Q: The target is a BED-type domain-containing protein from Rhizophagus irregularis. Its mostly helical site mixes hydrophobic side chains with charged and polar groups. How does a binder cover the former while satisfying the latter?

Target: MTSNFDSEKNKNRGGRPLSSIWKDITRRSHVGSGKYQATCKYCNFFWSRGDVSKLEEHLANHCSEAPASVVRRYLSKVLE

Starting binder, a 93-residue miniprotein: QQAKEAKLRKKFEKEIEEFASAFKKLERSIKKLPEGEQEKYNKKIKNARKSFAKNVKNPNLTADQLEIKIFRLEILREFLEKYQKEIEKILAQ

Predicted starting complex, target first:
Amino acid sequence: MTSNFDSEKNKNRGGRPLSSIWKDITRRSHVGSGKYQATCKYCNFFWSRGDVSKLEEHLANHCSEAPASVVRRYLSKVLE
Amino acid sequence: QQAKEAKLRKKFEKEIEEFASAFKKLERSIKKLPEGEQEKYNKKIKNARKSFAKNVKNPNLTADQLEIKIFRLEILREFLEKYQKEIEKILAQ
């Protein structure tokens, strides 16, 4: 049931994925299966096992402190 | 202050009504599309409905929380209106 979680490898392999989430979320420890310990830079909410889509969902729909431009960006992304 | 909160609550409820109206209009327009196009837009509005539900879930909001929720609903409505315009262009062909 293990997903591909080697984000360091993916980060270093051409076609650099835009890691725009990490501009708004502090990435801490990689905890396997593409999940990270992470903290929202705006509201300080902490995830012990956050994945990118969960983090994006937070910024789009749950964070009360994120600036309007950040909210718009992540709502646009979850609606694509 | 309670007066500011009451004004924001009223605006929030108006945005909820406007989303519902735009959503119903969009559902009707989607049904007129060819099947392949229907599936595309049904997925988009399903995601918009999920985001809407998350933003109207908690009734006990402070003025600051209401402001951000109103803003989120405005953005969601803008996306529905964008989809509506896309569909109207397709149907006009």

A: This one uses its second helix to meet target Glu57, Asn61 and His62, and its third to reach from Asn61 to Leu79. All structures and binding outcomes here are computed, not measured.

Q: How does the binder fare with serine in place of Asn47 and methionine in place of Ile75?

A: Predicted binding is impaired, with no reliable pose. Asn47 only grazes the target, whereas Ile75 rests against target Arg72 and Leu75. Methionine may fit poorly there, though neither substitution is isolated.

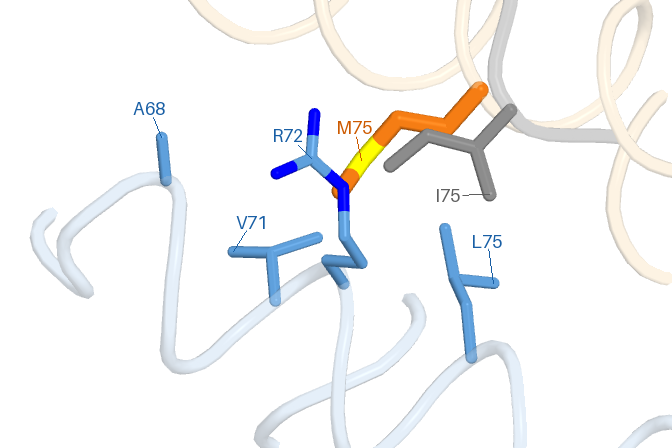
Methionine in place of Ile75 near target Arg72 and Leu75, with the old side chain gray, the new orange and target residues blue. In every panel, a dashed line is a polar contact in that particular model; only those that persist from model to model count as bonds in the text.

Q: Is methionine in place of Phe71, tyrosine in place of Arg72 and Phe79, and alanine in place of Glu78 an upgrade or a downgrade?

A: A large predicted downgrade, without a dependable pose. Binder Arg72 hydrogen-bonds to the backbone of target Ala60, Asn61 and Cys63, Glu78 pairs with target Arg72, and both phenylalanines provide packing. Any of these disruptions could matter.

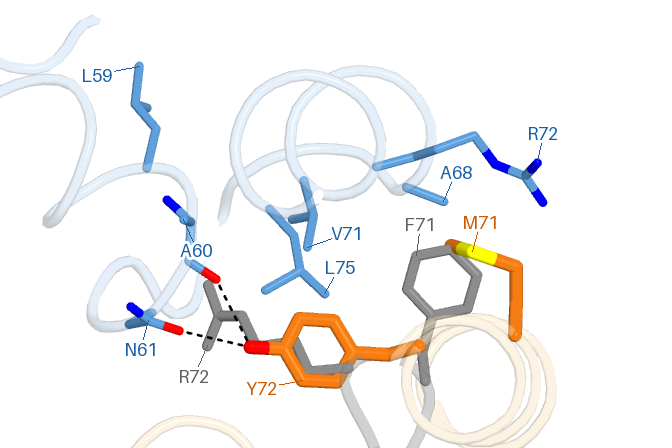
Tyrosine in place of Arg72 and methionine in place of Phe71, near target Asn61, Ala68 and Val71.

Q: Histidine in place of Lys54: good idea or bad?

A: Neither; modelled binding holds steady. A hydrogen bond replaces the salt bridge to target Glu57, and packing on Asn61 and His62 persists, so that bridge seems dispensable. The starting design remains the current lead.

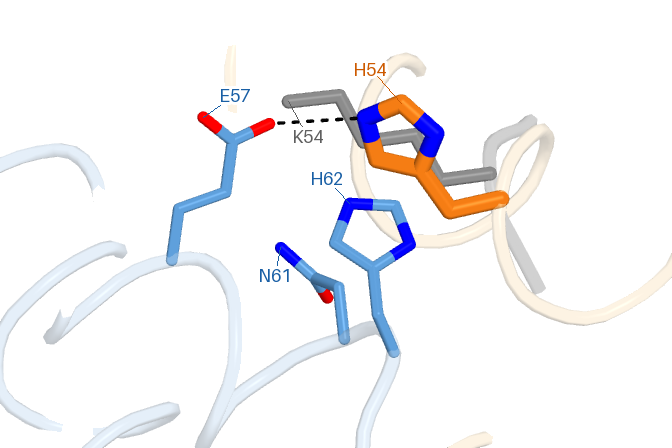
Histidine in place of Lys54, beside target Glu57, Asn61 and His62.

Q: Would phenylalanine in place of Asn55 and glutamate in place of Arg72 compromise the hold?

A: Yes, severely, the predictions say, and no clear pose emerges. Phenylalanine cannot keep Asn55's hydrogen bond to target Asn61, and glutamate cannot donate to backbone carbonyls as arginine does.

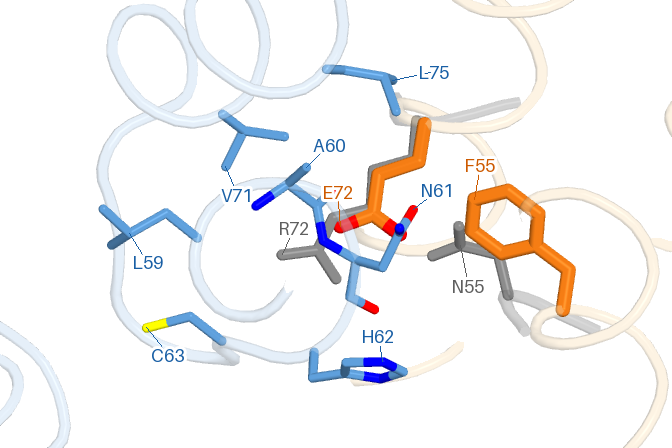
Glutamate in place of Arg72 and phenylalanine in place of Asn55, around target Ala60, Asn61 and Cys63.

Q: Is a variant worth synthesizing with glutamate in place of Lys69, glutamine in place of Arg72, threonine in place of Ile75 and aspartate in place of Glu78?

A: No, it is expected to bind far worse, with no settled pose. Binder Lys69 and Arg72 both hydrogen-bond to target backbone, and aspartate shortens the reach toward target Arg72. Individual effects cannot be separated.

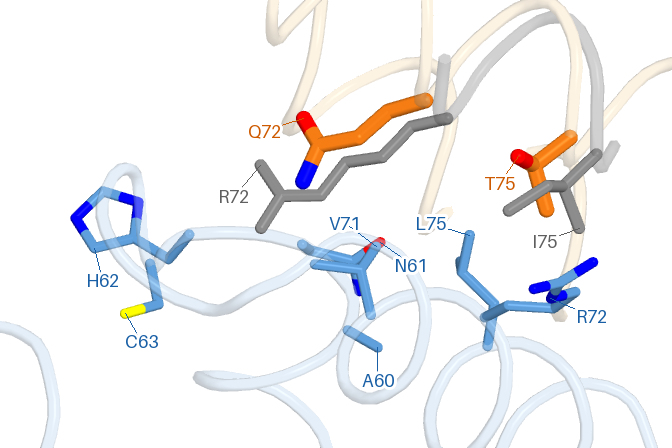
Glutamine in place of Arg72 and threonine in place of Ile75, near target Asn61, Arg72 and Leu75.

Q: Characterise the outcome of lysine in place of Arg72.

A: Predicted binding is greatly impaired, and the pose becomes uncertain. Lysine keeps the charge but lacks the flat guanidinium group, which can donate hydrogen bonds to several carbonyls at once. That geometry probably matters, and its loss could explain the earlier variants lacking this arginine.

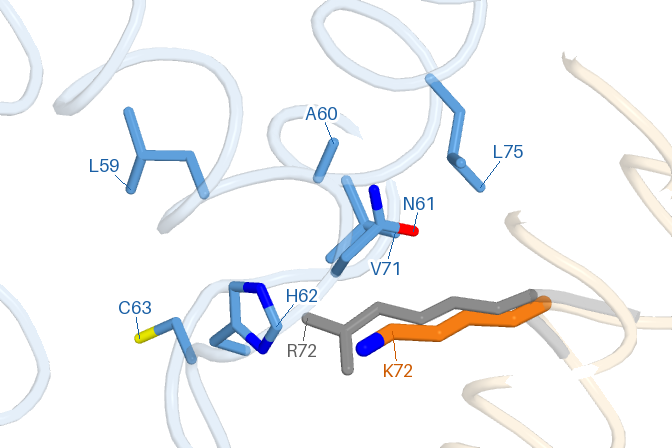
Lysine in place of Arg72, near target Ala60, Asn61 and Cys63.

Q: Upgrade or downgrade: histidine in place of Lys69, leucine in place of Arg72 and Ile75, and phenylalanine in place of Tyr83?

A: A steep computed downgrade, again lacking a trustworthy pose. Leucine offers the target backbone no hydrogen bonds. Losing the arginine may suffice, which leaves the other substitutions unjudged.

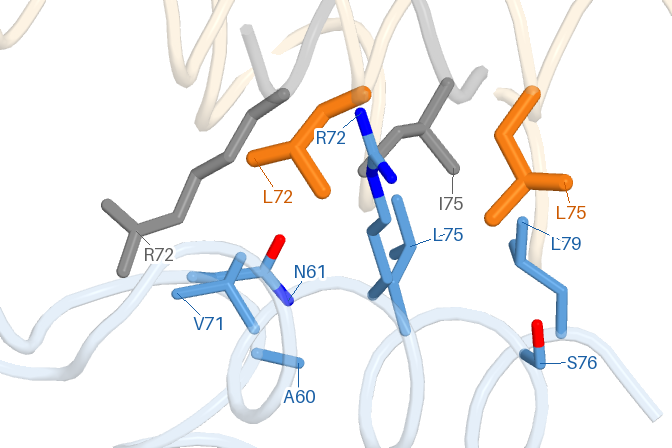
Leucine in place of Arg72 and Ile75, near target Asn61, Val71 and Leu75.

Q: Is threonine in place of Ile75, alone, a good idea?

A: Yes, predicted affinity rises sharply, making this the current lead. Threonine still touches target Arg72 and Leu75, while binder Leu76 and Phe79 now reach target Leu75, and binder Ala48 reaches Leu79. The smaller side chain may let the helices settle closer, a benefit apparently masked earlier by accompanying substitutions.

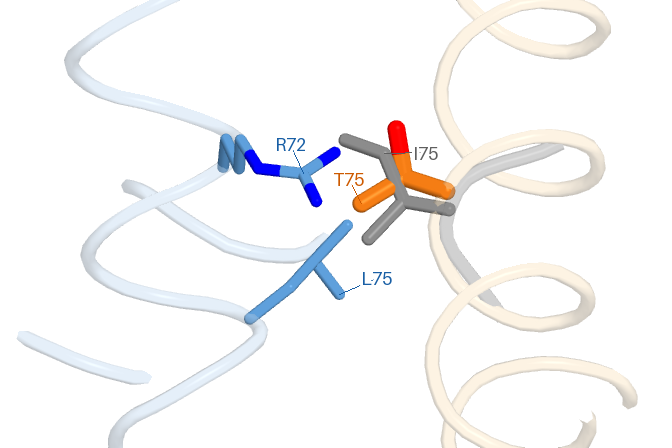
Threonine in place of Ile75, against target Arg72 and Leu75.

Q: Would leucine in place of Lys44, tyrosine in place of Ala48, arginine in place of Lys50 and isoleucine in place of Lys54 weaken the hold?

A: Unlikely; the modelled hold tightens, and this becomes the current lead. Arg50, previously a lysine without steady contact, takes over the salt bridge to target Glu57, while Ile54 still covers Asn61 and His62. Tyr48 offers target Leu79 a broader surface, and Leu44 stays peripheral. The gain belongs to the set.

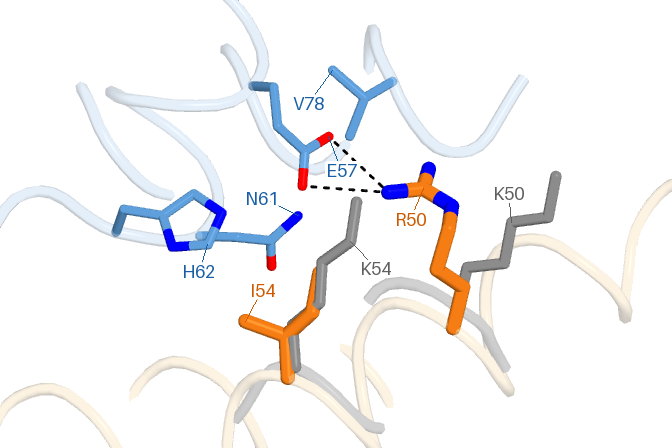
Isoleucine in place of Lys54 and arginine in place of Lys50, near target Glu57, Asn61 and His62.

Q: Is alanine in place of Glu17 with glutamine in place of Asn55 worth making?

A: Likely so; predicted binding improves, and both join the current lead. The longer glutamine hydrogen-bonds to target Asn61's backbone as well as its side chain, while binder Arg72 trades that backbone for Leu59's. Position 17, on the first helix, makes no steady contact, so glutamine is the likelier contributor, though not isolated.

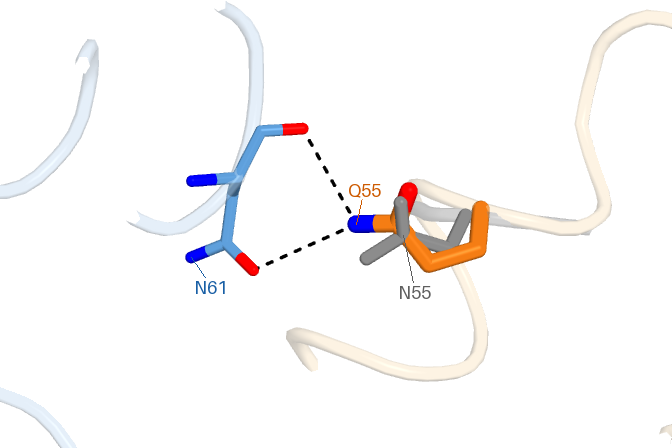
Glutamine in place of Asn55, beside target Asn61.

Q: What is the outcome of glutamate in place of Lys11?

A: Essentially unchanged predicted binding. Neither side chain engages the target from this first-helix position, and the current lead stands.

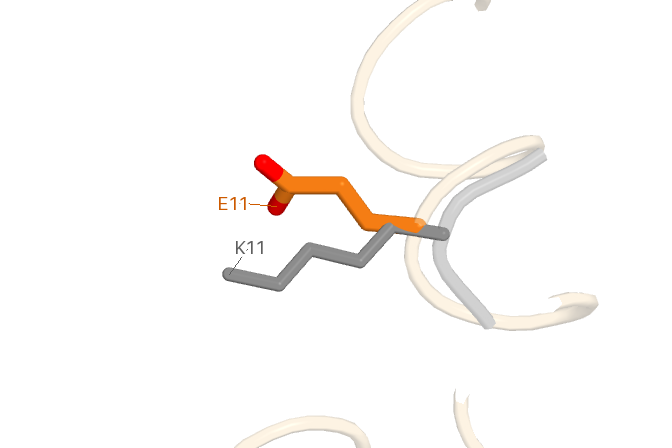
Glutamate in place of Lys11, with no target residue close enough to draw.

Q: Is asparagine in place of Arg50, lysine in place of Ser51, tyrosine in place of Leu76 and glutamate in place of Phe79 a step up or down?

A: A long step down in the predictions, with a shifted pose. Lys51 takes over the bridge to target Glu57, and Tyr76 leaves target Leu79 to hydrogen-bond with Asn61. Glu79 retains little of phenylalanine's packing, and binder Tyr48 and Ile54 lose theirs. The new polar contacts apparently cannot compensate.

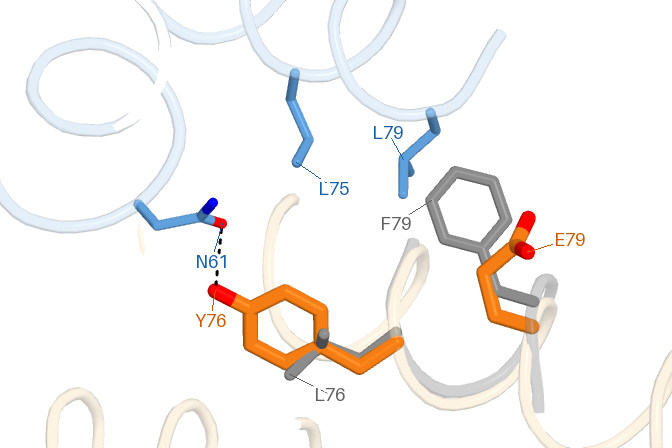
Glutamate in place of Phe79 and tyrosine in place of Leu76 near target Asn61, Leu75 and Leu79, with the old binder laid onto the new pose.

Q: Methionine in place of Glu27 and arginine in place of Lys43: good or bad?

A: Neither; computed affinity holds steady. These first- and second-helix positions lack steady target contacts before and after, so neither substitution is kept.

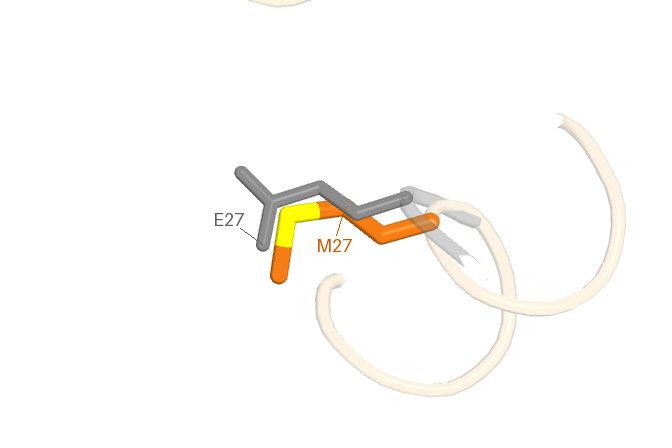
Methionine in place of Glu27, with no target residue close enough to draw.

Q: Would arginine in place of Lys43 alone compromise the hold?

A: Unlikely; the predicted hold stays about the same. Arginine keeps the charge and, like lysine, finds no steady partner on the target.

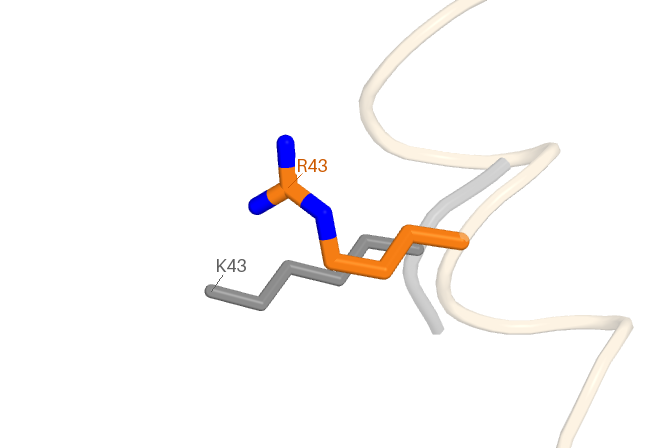
Arginine in place of Lys43, with no target residue close enough to draw.

Q: Does valine in place of Leu44, phenylalanine in place of Ser51 and Glu78, and isoleucine in place of Leu76 merit synthesis?

A: No, binding is expected to be much worse. Phe51 packs against target Leu75, Val78 and Leu79, and Ile76 adds contact with Leu75. However, serine's hydrogen bond to target Asn61 and glutamate's bridge to target Arg72 disappear, along with some of binder Phe79's packing. Added hydrophobic contact seems a poor trade here.

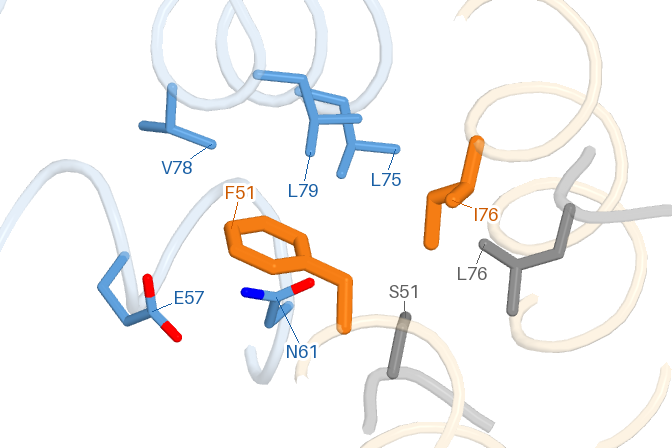
Phenylalanine in place of Ser51 and isoleucine in place of Leu76, near target Asn61, Leu75 and Leu79.

Q: Characterise glutamine in place of Ser51 with histidine in place of Glu78.

A: Modelled binding is heavily impaired, with no credible pose. Glutamine may crowd serine's spot beside target Asn61, and histidine lacks the negative charge that pairs with target Arg72. Either could be responsible.

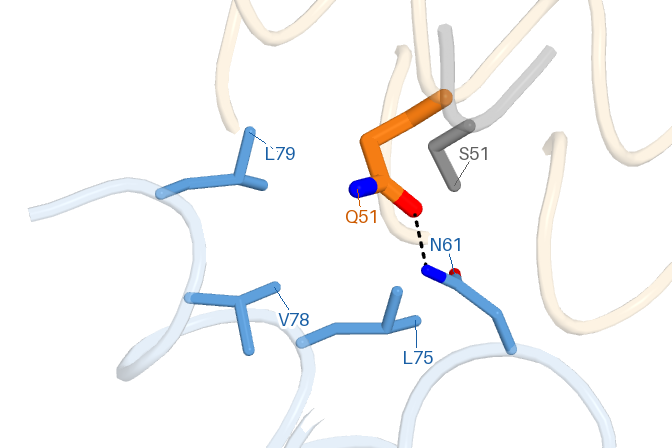
Glutamine in place of Ser51, near target Asn61, Leu75 and Val78.

Q: Upgrade or downgrade: lysine in place of Arg9, alanine in place of Glu15, tyrosine in place of Ile54 and methionine in place of Ile68?

A: A sideways move in the predictions. Tyr54 adds a hydrogen bond to target Glu57, but binder Gln55 loses one to Asn61, and Met68 keeps target Val71 while losing Ser64. These may cancel; the first-helix substitutions make no steady contact.

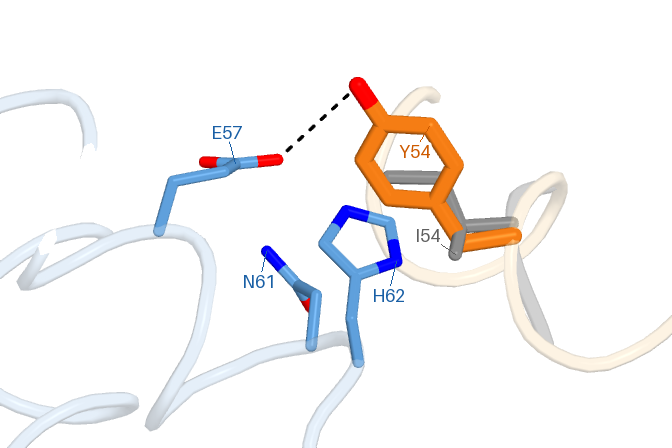
Tyrosine in place of Ile54, beside target Glu57, Asn61 and His62.

Q: Are lysine in place of Glu13 and serine in place of Asp64 a good idea?

A: They leave predicted binding about level. Both remove negative charge, on the first and third helices, at positions without steady target contact.

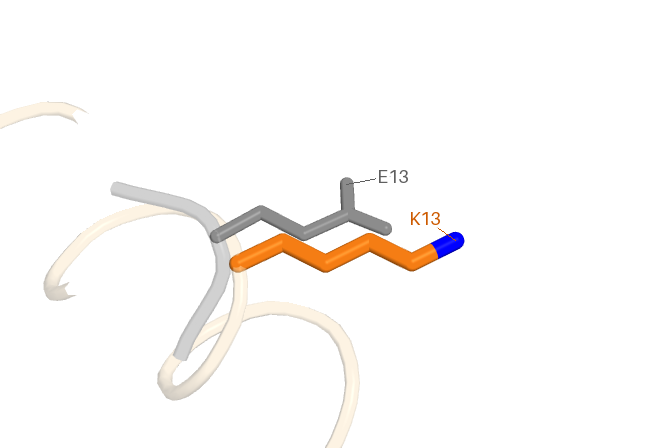
Lysine in place of Glu13, with no target residue close enough to draw.

Q: Which design comes out best?

A: The one carrying Ala17, Leu44, Tyr48, Arg50, Ile54, Gln55 and Thr75, predicted to bind far better than the start: QQAKEAKLRKKFEKEIAEFASAFKKLERSIKKLPEGEQEKYNKLIKNYRRSFAIQVKNPNLTADQLEIKIFRLETLREFLEKYQKEIEKILAQ

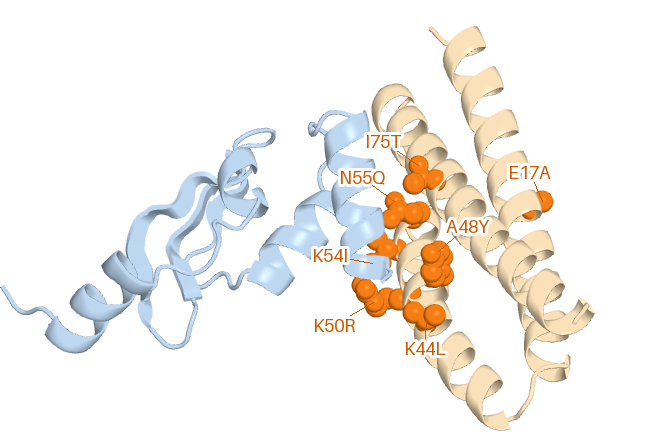
The final complex, target pale blue and binder pale orange, with side chains that differ from the start as orange spheres.

Q: What does this target want from a binder?

A: The predictions favor arginine at binder position 72, hydrogen-bonding to the backbone of target Leu59, Ala60 and Cys63, and a small threonine at 75 against target Leu75. Around them, binder Tyr48, Ile68, Phe71, Leu76 and Phe79 cover the target surface from Ala68 to Leu79. Binder Ser51 and Gln55 supply hydrogen bonds to target Asn61, while binder Arg50 and Glu78 pair with target Glu57 and Arg72 respectively. Position 54 accepts varied side chains that cover target Asn61 and His62, and the first helix appears to matter little.

Above all, the predictions argue against replacing binder Arg72, even with lysine. They also discourage enlarging Ser51, removing Glu78 or putting charge in place of Phe79, although that evidence comes only from combined substitutions.